Side-Chain Substitutions in a Minibinder for an ADP-Ribosylglycohydrolase

The starting design was a 72-residue minibinder whose four helices lay against a largely helical ADP-ribosylglycohydrolase family protein from an unclassified Nocardiopsis. All structures and binding changes described here came from a model's prediction for each variant, not from measurement.

Target sequence: MAAERIVRAERSLRGLALGDAFGDRFFLPADEAEQAVAGRRIPEPPWEWTDDTAMAASVFAVLSAHGRIVQDELARDLADRYDPSRGYGPSMHRLLRAVAAGEPWEEAARSQFGGEGSHGNGAAMSAQDTVPFALWCAAGHLDDEVEALWTAVAGGGDRDTTCAIAGGVVAARTGGAGVPPAWRAACEPLPEWAFAAGGDGVRGWAGPGPSGRR

Starting design: MFKELLEILRDGGFIAYFVQFFKALMSAPDLSPEEKRRLLDELMDDPIEFIEDNAPELMRRVREFDERFRRR

A model of the two together, with the target as the first chain:
């Protein structure tokens, strides 16, 4: 049970990274993006992933090391692996720097807000169009990651995020079956540290790229 | 379609959702540290129950996209 969940989570991480990197390549002027999508023009390599993939890699590393998400360990891993060039937003930059300096993550998050809050953020939990749209793309193509990704980019919006979600959900089921080898080769490889706790964490996905990125 | 989606989220497909939820929590001005910790624990315990309790409109919105794009 737990081991199977870890295997599917690894598959999900790999599909999320592919989707993130693929979708990011469509950050173009609207007319150019629409033409590329309509013609299904495959982006030129390299396809580099963003903060979404970096964070997902830390989530997976903690999950595989502990069998669950130990929140304090997740915060520490996020801060230890923090690369400011990955496109984090300002709040995440400040949070991760504070945690790296030794602040407990809850205090770091609280200090950004000026104290203890009293309201929930319903929009943060799922009301935005990005998450439900990406889940819809995945649901319509649960056996075809490539079609899920093309569907996601066709919707516009935050393409690296919608593709990361759709790719991650579908790959948890498919394990990357049907993804062209050229797409895997174009995508920036996941860092080895994401799989260190699992030992043989590279089982069942295509081999690493030539990159030495960590 | 939607039943199978939820099973995938429960069985390992939750990572992408977790990342987006975590980022949203870190920018949420109104939630206490205790509430943030509790919500993350609940998501990890049962992603489907978490969605039902804390994001009930998520699947409704997913279905709305299905209806919108199917009417062509």
């Amino acid at each position: 049970m737990a081991a199977e969940r870890i295997v599917r989570a690894e598959r999900s991480l790999r599909g999320l990274a592919l989707g993130d990197a693929f979708g990011d390549r469509f950050f173009l002027p609207a007319d150019e993006a629409e033409q590329a999508v309509a013609g299904r023009r495959i982006p030129e390599p390299p396809w580099e992933w963003t903060d979404d993939t970096a964070m997902a890699a830390s989530v997976f590393a903690v999950l595989s090391a502990h069998g669950r998400i130990v929140q304090d360990e997740l915060a520490r891993d996020l801060a230890d692996r923090y690369d400011p060039s990955r496109g984090y937003g300002p709040s995440m930059h400040r949070l991760l720097r504070a945690v790296a300096a030794g602040e407990p993550w809850e205090e770091a998050a609280r200090s950004q807000f000026g104290g203890e809050g009293s309201h929930g953020n319903g929009a943060a939990m799922s009301a935005q169009d990005t998450v439900p749209f990406a889940l819809w793309c995945a649901a319509g193509h649960l056996d075809d990651e490539v079609e899920a990704l093309w569907t996601a980019v066709a919707g516009g919006g935050d393409r690296d995020t919608t593709c990361a979600i759709a790719g991650g959900v579908v790959a948890a089921r498919t394990g990357g079956a049907g993804v062209p080898p050229a797409w895997r080769a174009a995508c920036e490889p996941l860092p080895e540290w994401a799989f260190a706790a699992g030992g043989d964490g590279v089982r069942g996905w295509a081999g690493p790229g030539p990159s030495g990125r960590r | 379609m939607f039943k199978e989606l939820l099973e995938i989220l429960r069985d390992g497909g939750f990572i992408a959702y977790f990342v987006q939820f975590f980022k949203a929590l870190m920018s949420a001005p109104d939630l206490s540290p205790e509430e943030k910790r509790r919500l993350l624990d609940e998501l990890m315990d049962d992603p489907i129950e978490f969605i039902e309790d804390n994001a009930p409109e998520l699947m409704r919105r997913v279905r709305e996209f299905d209806e919108r794009f199917r009417r062509r």

The binder's second helix set I15, F18, V19 and F22 against a nonpolar stretch of the target that included M55, A56 and V59, while its Q20 and K23 engaged the target's D52. The first and fourth helices met the target around L135 and W136, and the third reached W105 and F113. All substitutions were made in the binder, each on the working design, the best obtained up to that point.

The first candidate changed Q to R at position 20, and predicted binding was unchanged. In the second helix, glutamine had hydrogen-bonded to the target's D52 and packed against T161 and I165. Arginine kept the packing and added V131, but lost the bond, perhaps an even exchange. Q20 stayed.

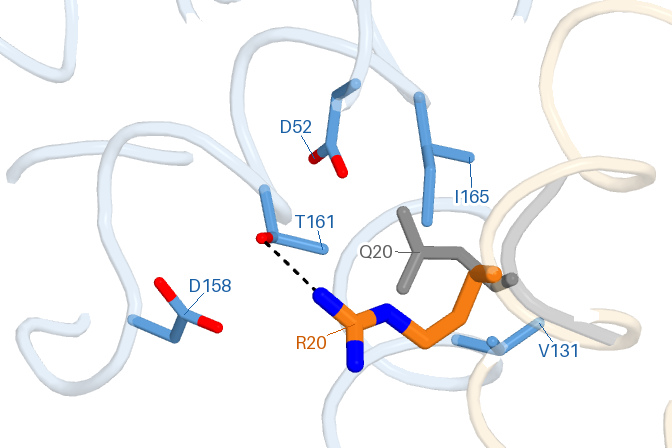
Q to R at position 20, with the old side chain in gray, the new in orange, and target residues including D52, V131, T161 and I165 in blue. The close-ups each come from a single predicted structure, whose polar contacts are dashed; the text counts only contacts that most of the models share.

Substituting R to N at position 37 was predicted to be neutral. This third-helix arginine had only grazed the target's E106, whereas asparagine hydrogen-bonded to R110 and lay against F113. The added contacts brought no evident advantage, and the substitution was dropped.

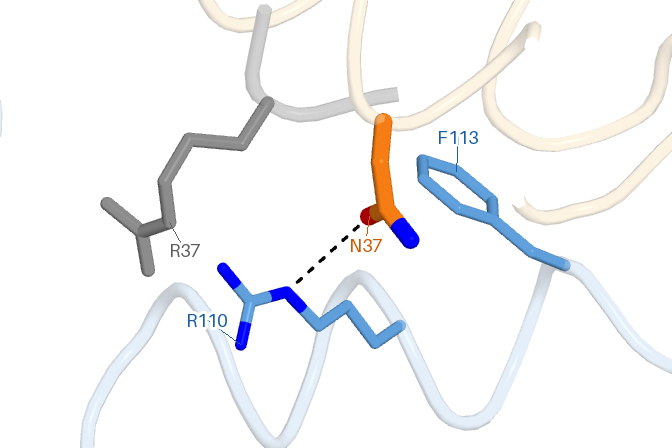
R to N at position 37 near the target's R110 and F113, with the old binder overlaid on the new pose.

With F to V at position 69, predicted affinity fell. Phenylalanine in the fourth helix had touched the target's F133 and W136, but valine reached only W136, and the backbone bond from binder R10 to target R5 also disappeared. Short, beta-branched valine probably suited this aromatic surface poorly, and F69 was retained.

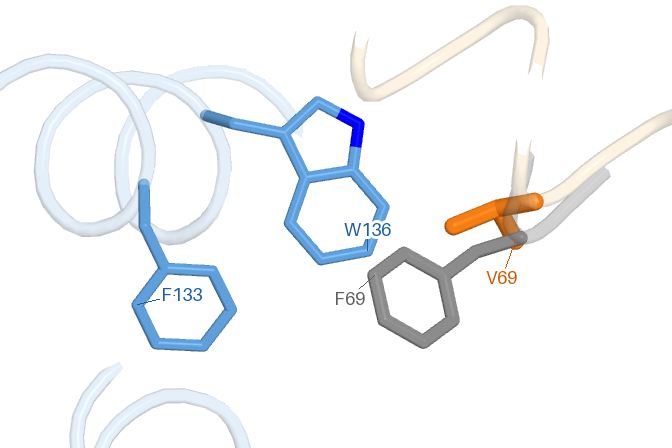
F to V at position 69 beside the target's F133 and W136.

A candidate with R to M at position 37 scored above the working design and replaced it. Where arginine had made little contact, methionine packed against the target's E106, R110 and F113. A flexible, uncharged chain may fit well between an aromatic ring and the hydrocarbon portions of charged residues.

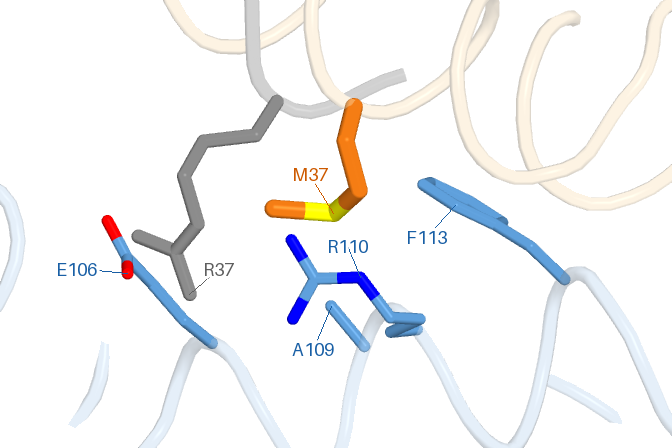
R to M at position 37 among the target's E106, A109, R110 and F113, with the old binder overlaid on the new pose.

The next candidate combined L to P at position 25, D to T at position 41 and P to I at position 47, and the calculation disfavored it. T41 lost aspartate's hydrogen bond to the target's Q71, though it also removed a negative charge near E106. I47 gave up proline's contact with the target's I69. P25, like leucine, scarcely met the target, but may have strained the second helix. The causes could not be separated, and none of the three was kept.

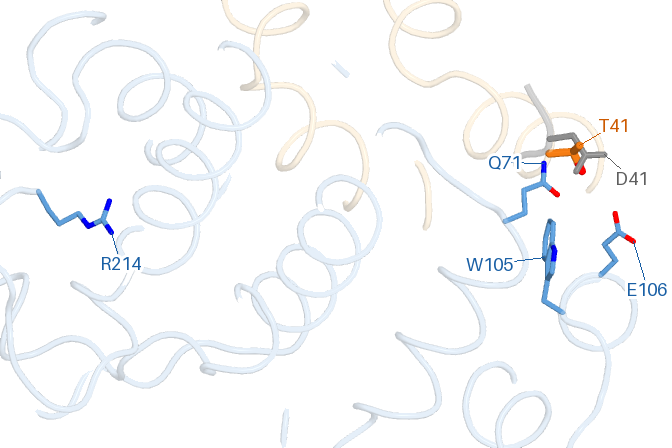
D to T at position 41 near the target's Q71, W105, E106 and R214.

Changing F to L at position 65 left predicted binding as it was. Leucine covered the same target residues from the fourth helix, P132, F133 and W136, suggesting that an aromatic ring was dispensable here. The working design kept F65.

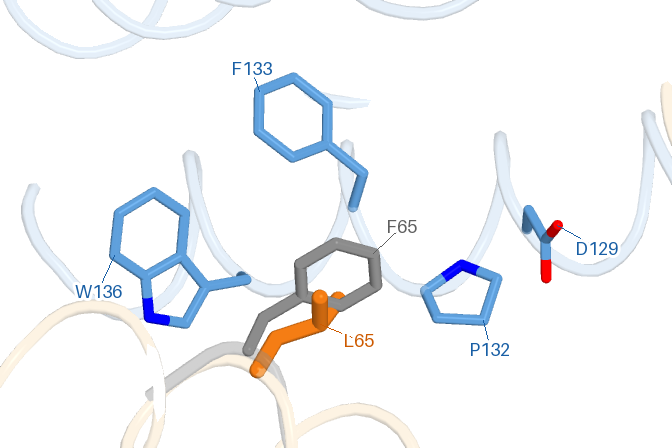
F to L at position 65 beside the target's D129, P132, F133 and W136.

The substitution of L to Y at position 5 was predicted to be deleterious and was discarded. Leucine in the first helix had rested on the target's L135. Tyrosine met A139 instead, and the binder's L9 also lost L135. The larger, more polar ring may have disturbed this nonpolar packing.

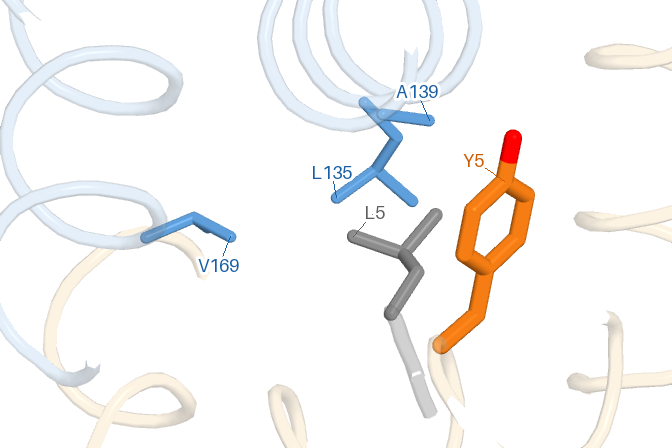
L to Y at position 5 near the target's L135, A139 and V169.

Predicted binding was reduced by K to Y at position 36, in the third helix. Both side chains touched the target's F113, but with tyrosine present, the binder's M26 and M37 no longer did. The ring perhaps crowded its neighbors away from a shared partner, and lysine was retained.

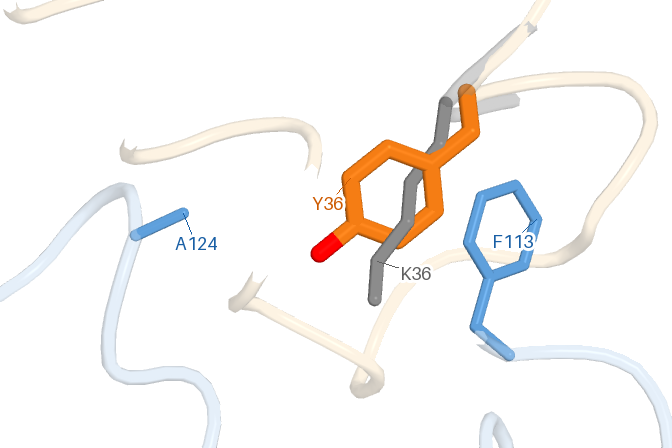
K to Y at position 36 with the target's F113 and A124.

A candidate carrying F to L at position 69 scored level with the working design, which stayed in place. In this background phenylalanine contacted only the target's W136, and leucine did the same. Longer than valine and better suited to a helix, leucine was apparently an adequate nonpolar substitute.

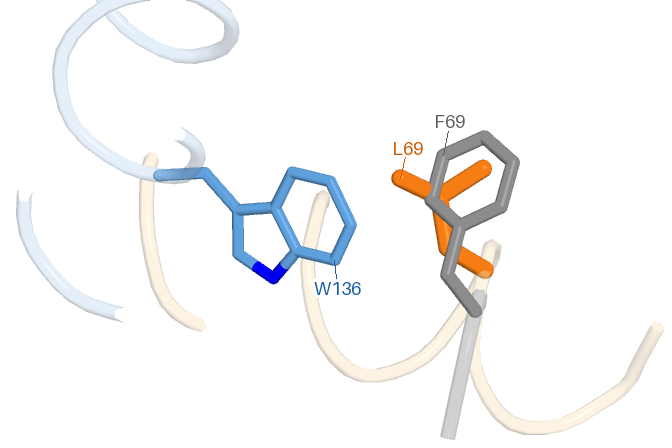
F to L at position 69 against the target's W136.

Substituting R to N at position 10 made no appreciable difference to predicted affinity and was not adopted. This first-helix residue hydrogen-bonded to the target's R5 through its backbone, so asparagine could preserve the bond.

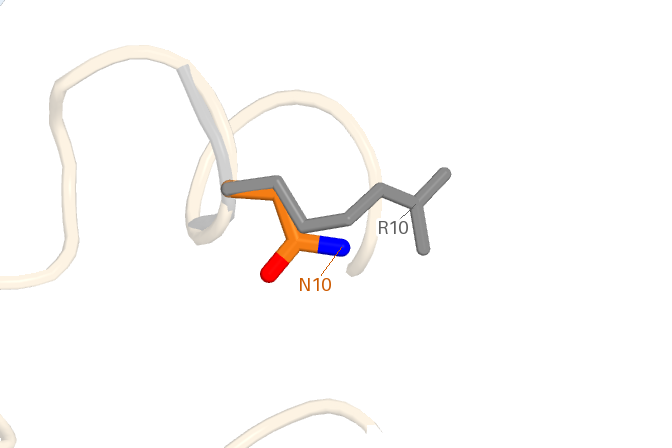
R to N at position 10, with no target residue close enough to be drawn.

With A to P at position 16, predicted affinity rose, and the candidate became the working design. Alanine had touched the target's I165, while proline also reached L16 and G168. Proline often disrupts helices, but it is more readily accommodated near their start, as here in the second helix, and its ring plausibly filled a small nonpolar space.

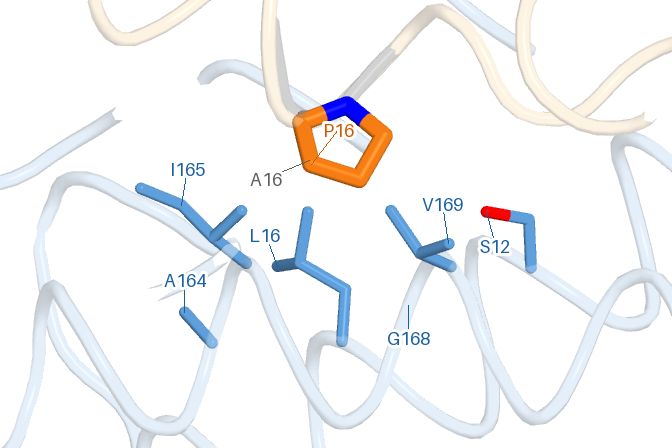
A to P at position 16 among target residues including L16, I165 and G168.

Together, F to V at position 21, M to L at position 44 and R to E at position 61 were predicted to be neutral. Neither residue at 21 made steady contact in this comparison. L44 held the target's I69, Q71 and W105 but lost L74. E61 still touched P132 but forfeited arginine's salt bridge to D129, suggesting that the bridge was not essential, although the other changes might have compensated. The set was not carried forward.

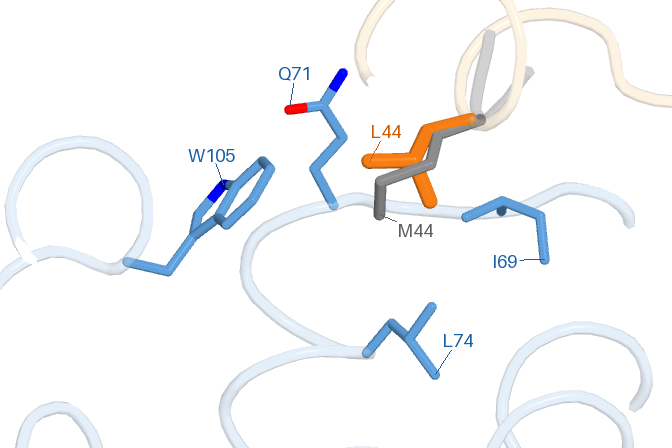
M to L at position 44 near the target's I69, Q71, L74 and W105.

The calculation favored a candidate with R to L at position 10, L to M at position 40 and D to R at position 53, making it the working design. Position 10 only brushed the target's R5 before and after, position 53 had no steady partner, and methionine packed on W105 and F113 as leucine had. Elsewhere, the binder's L9 regained L135 and its F22 reached W105, while Y17 and M37 lost some packing. These contacts did not clearly explain the gain, and no single substitution could be credited.

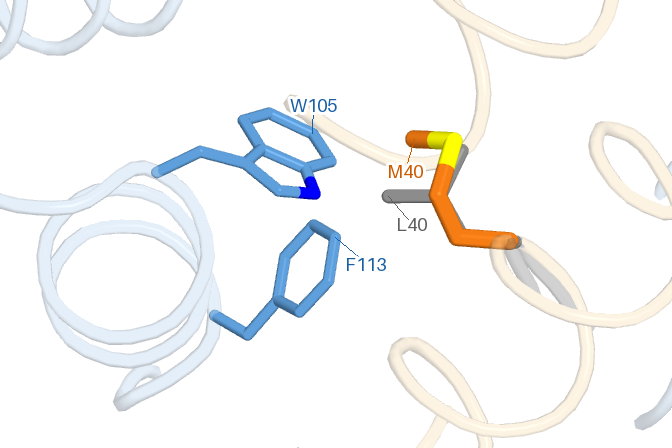
L to M at position 40 against the target's W105 and F113.

Predicted binding was unchanged by M to G at position 37, and methionine remained. Glycine lost the target's R110 and hardly touched F113. The contacts did not explain this tolerance, which cautioned against attributing methionine's earlier benefit to packing alone. Removing arginine was not a sufficient explanation either, since asparagine had been neutral.

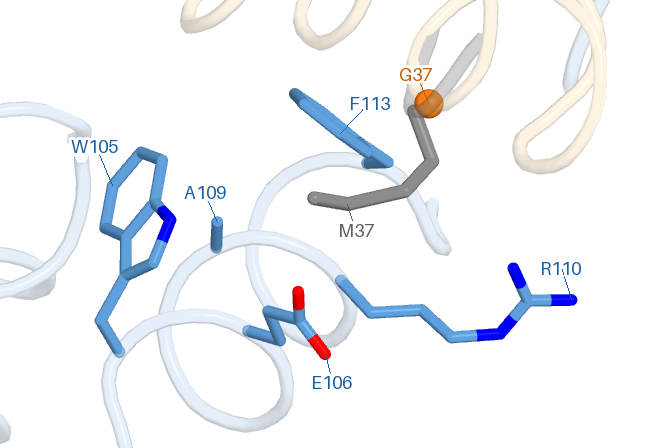
M to G at position 37 near target residues including R110 and F113, with the old binder overlaid on the new pose.

A candidate combining F to W at position 2, L to R at position 5 and R to K at position 61 scored far below the working design and was rejected. W2 kept phenylalanine's contact with the target's A139. The binder's new R5 hydrogen-bonded to the A139 backbone but left L135, and K61 lost both the salt bridge to D129 and a hydrogen bond to the A127 backbone. Position 5 was a plausible contributor, since tyrosine there had also lost L135, but its effect was not isolated.

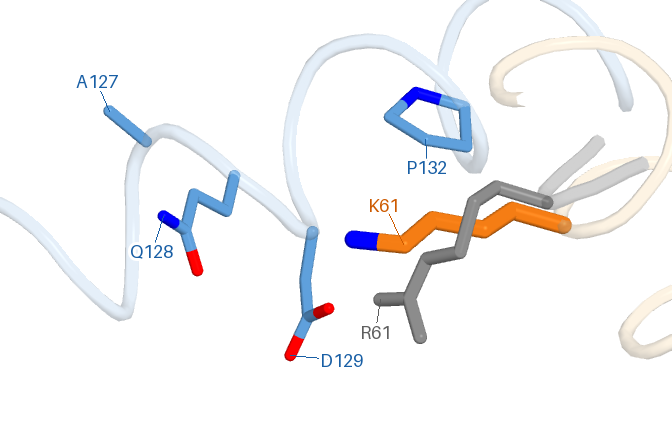
R to K at position 61 near the target's A127, Q128, D129 and P132.

The best design overall carried L10, P16, M37, M40 and R53. It scored far above the starting design, and its interface was predicted with confidence.

Final design: MFKELLEILLDGGFIPYFVQFFKALMSAPDLSPEEKMRLMDELMDDPIEFIERNAPELMRRVREFDERFRRR

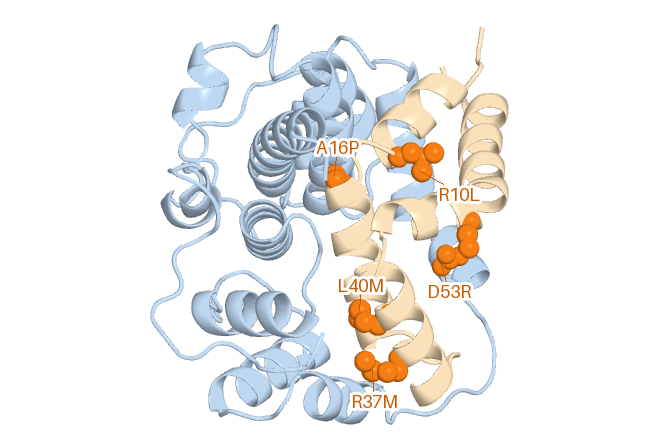
The final complex, with the target in pale blue, the binder in pale orange and side chains that differ from the start as orange spheres.

For this target, the predictions favored a broad nonpolar interface. Binder residues I15, F18, V19 and F22 carried its center, with K23 paired to the target's D51 and D52, although none of these was varied. Around them, the preferred side chains were compact proline at 16 against the target's I165 and G168, leucine at 5 against L135, and phenylalanine or leucine at 65 and 69 against W136. Methionine was favored over arginine at 37, near the target's F113, though glycine was later tolerated.

The predictions argued against tyrosine at binder positions 5 and 36 and valine at 69. Less certainly, because these came in combinations, they discouraged a charge at 5, proline at 25 and loss of the hydrogen bond from D41 to the target's Q71.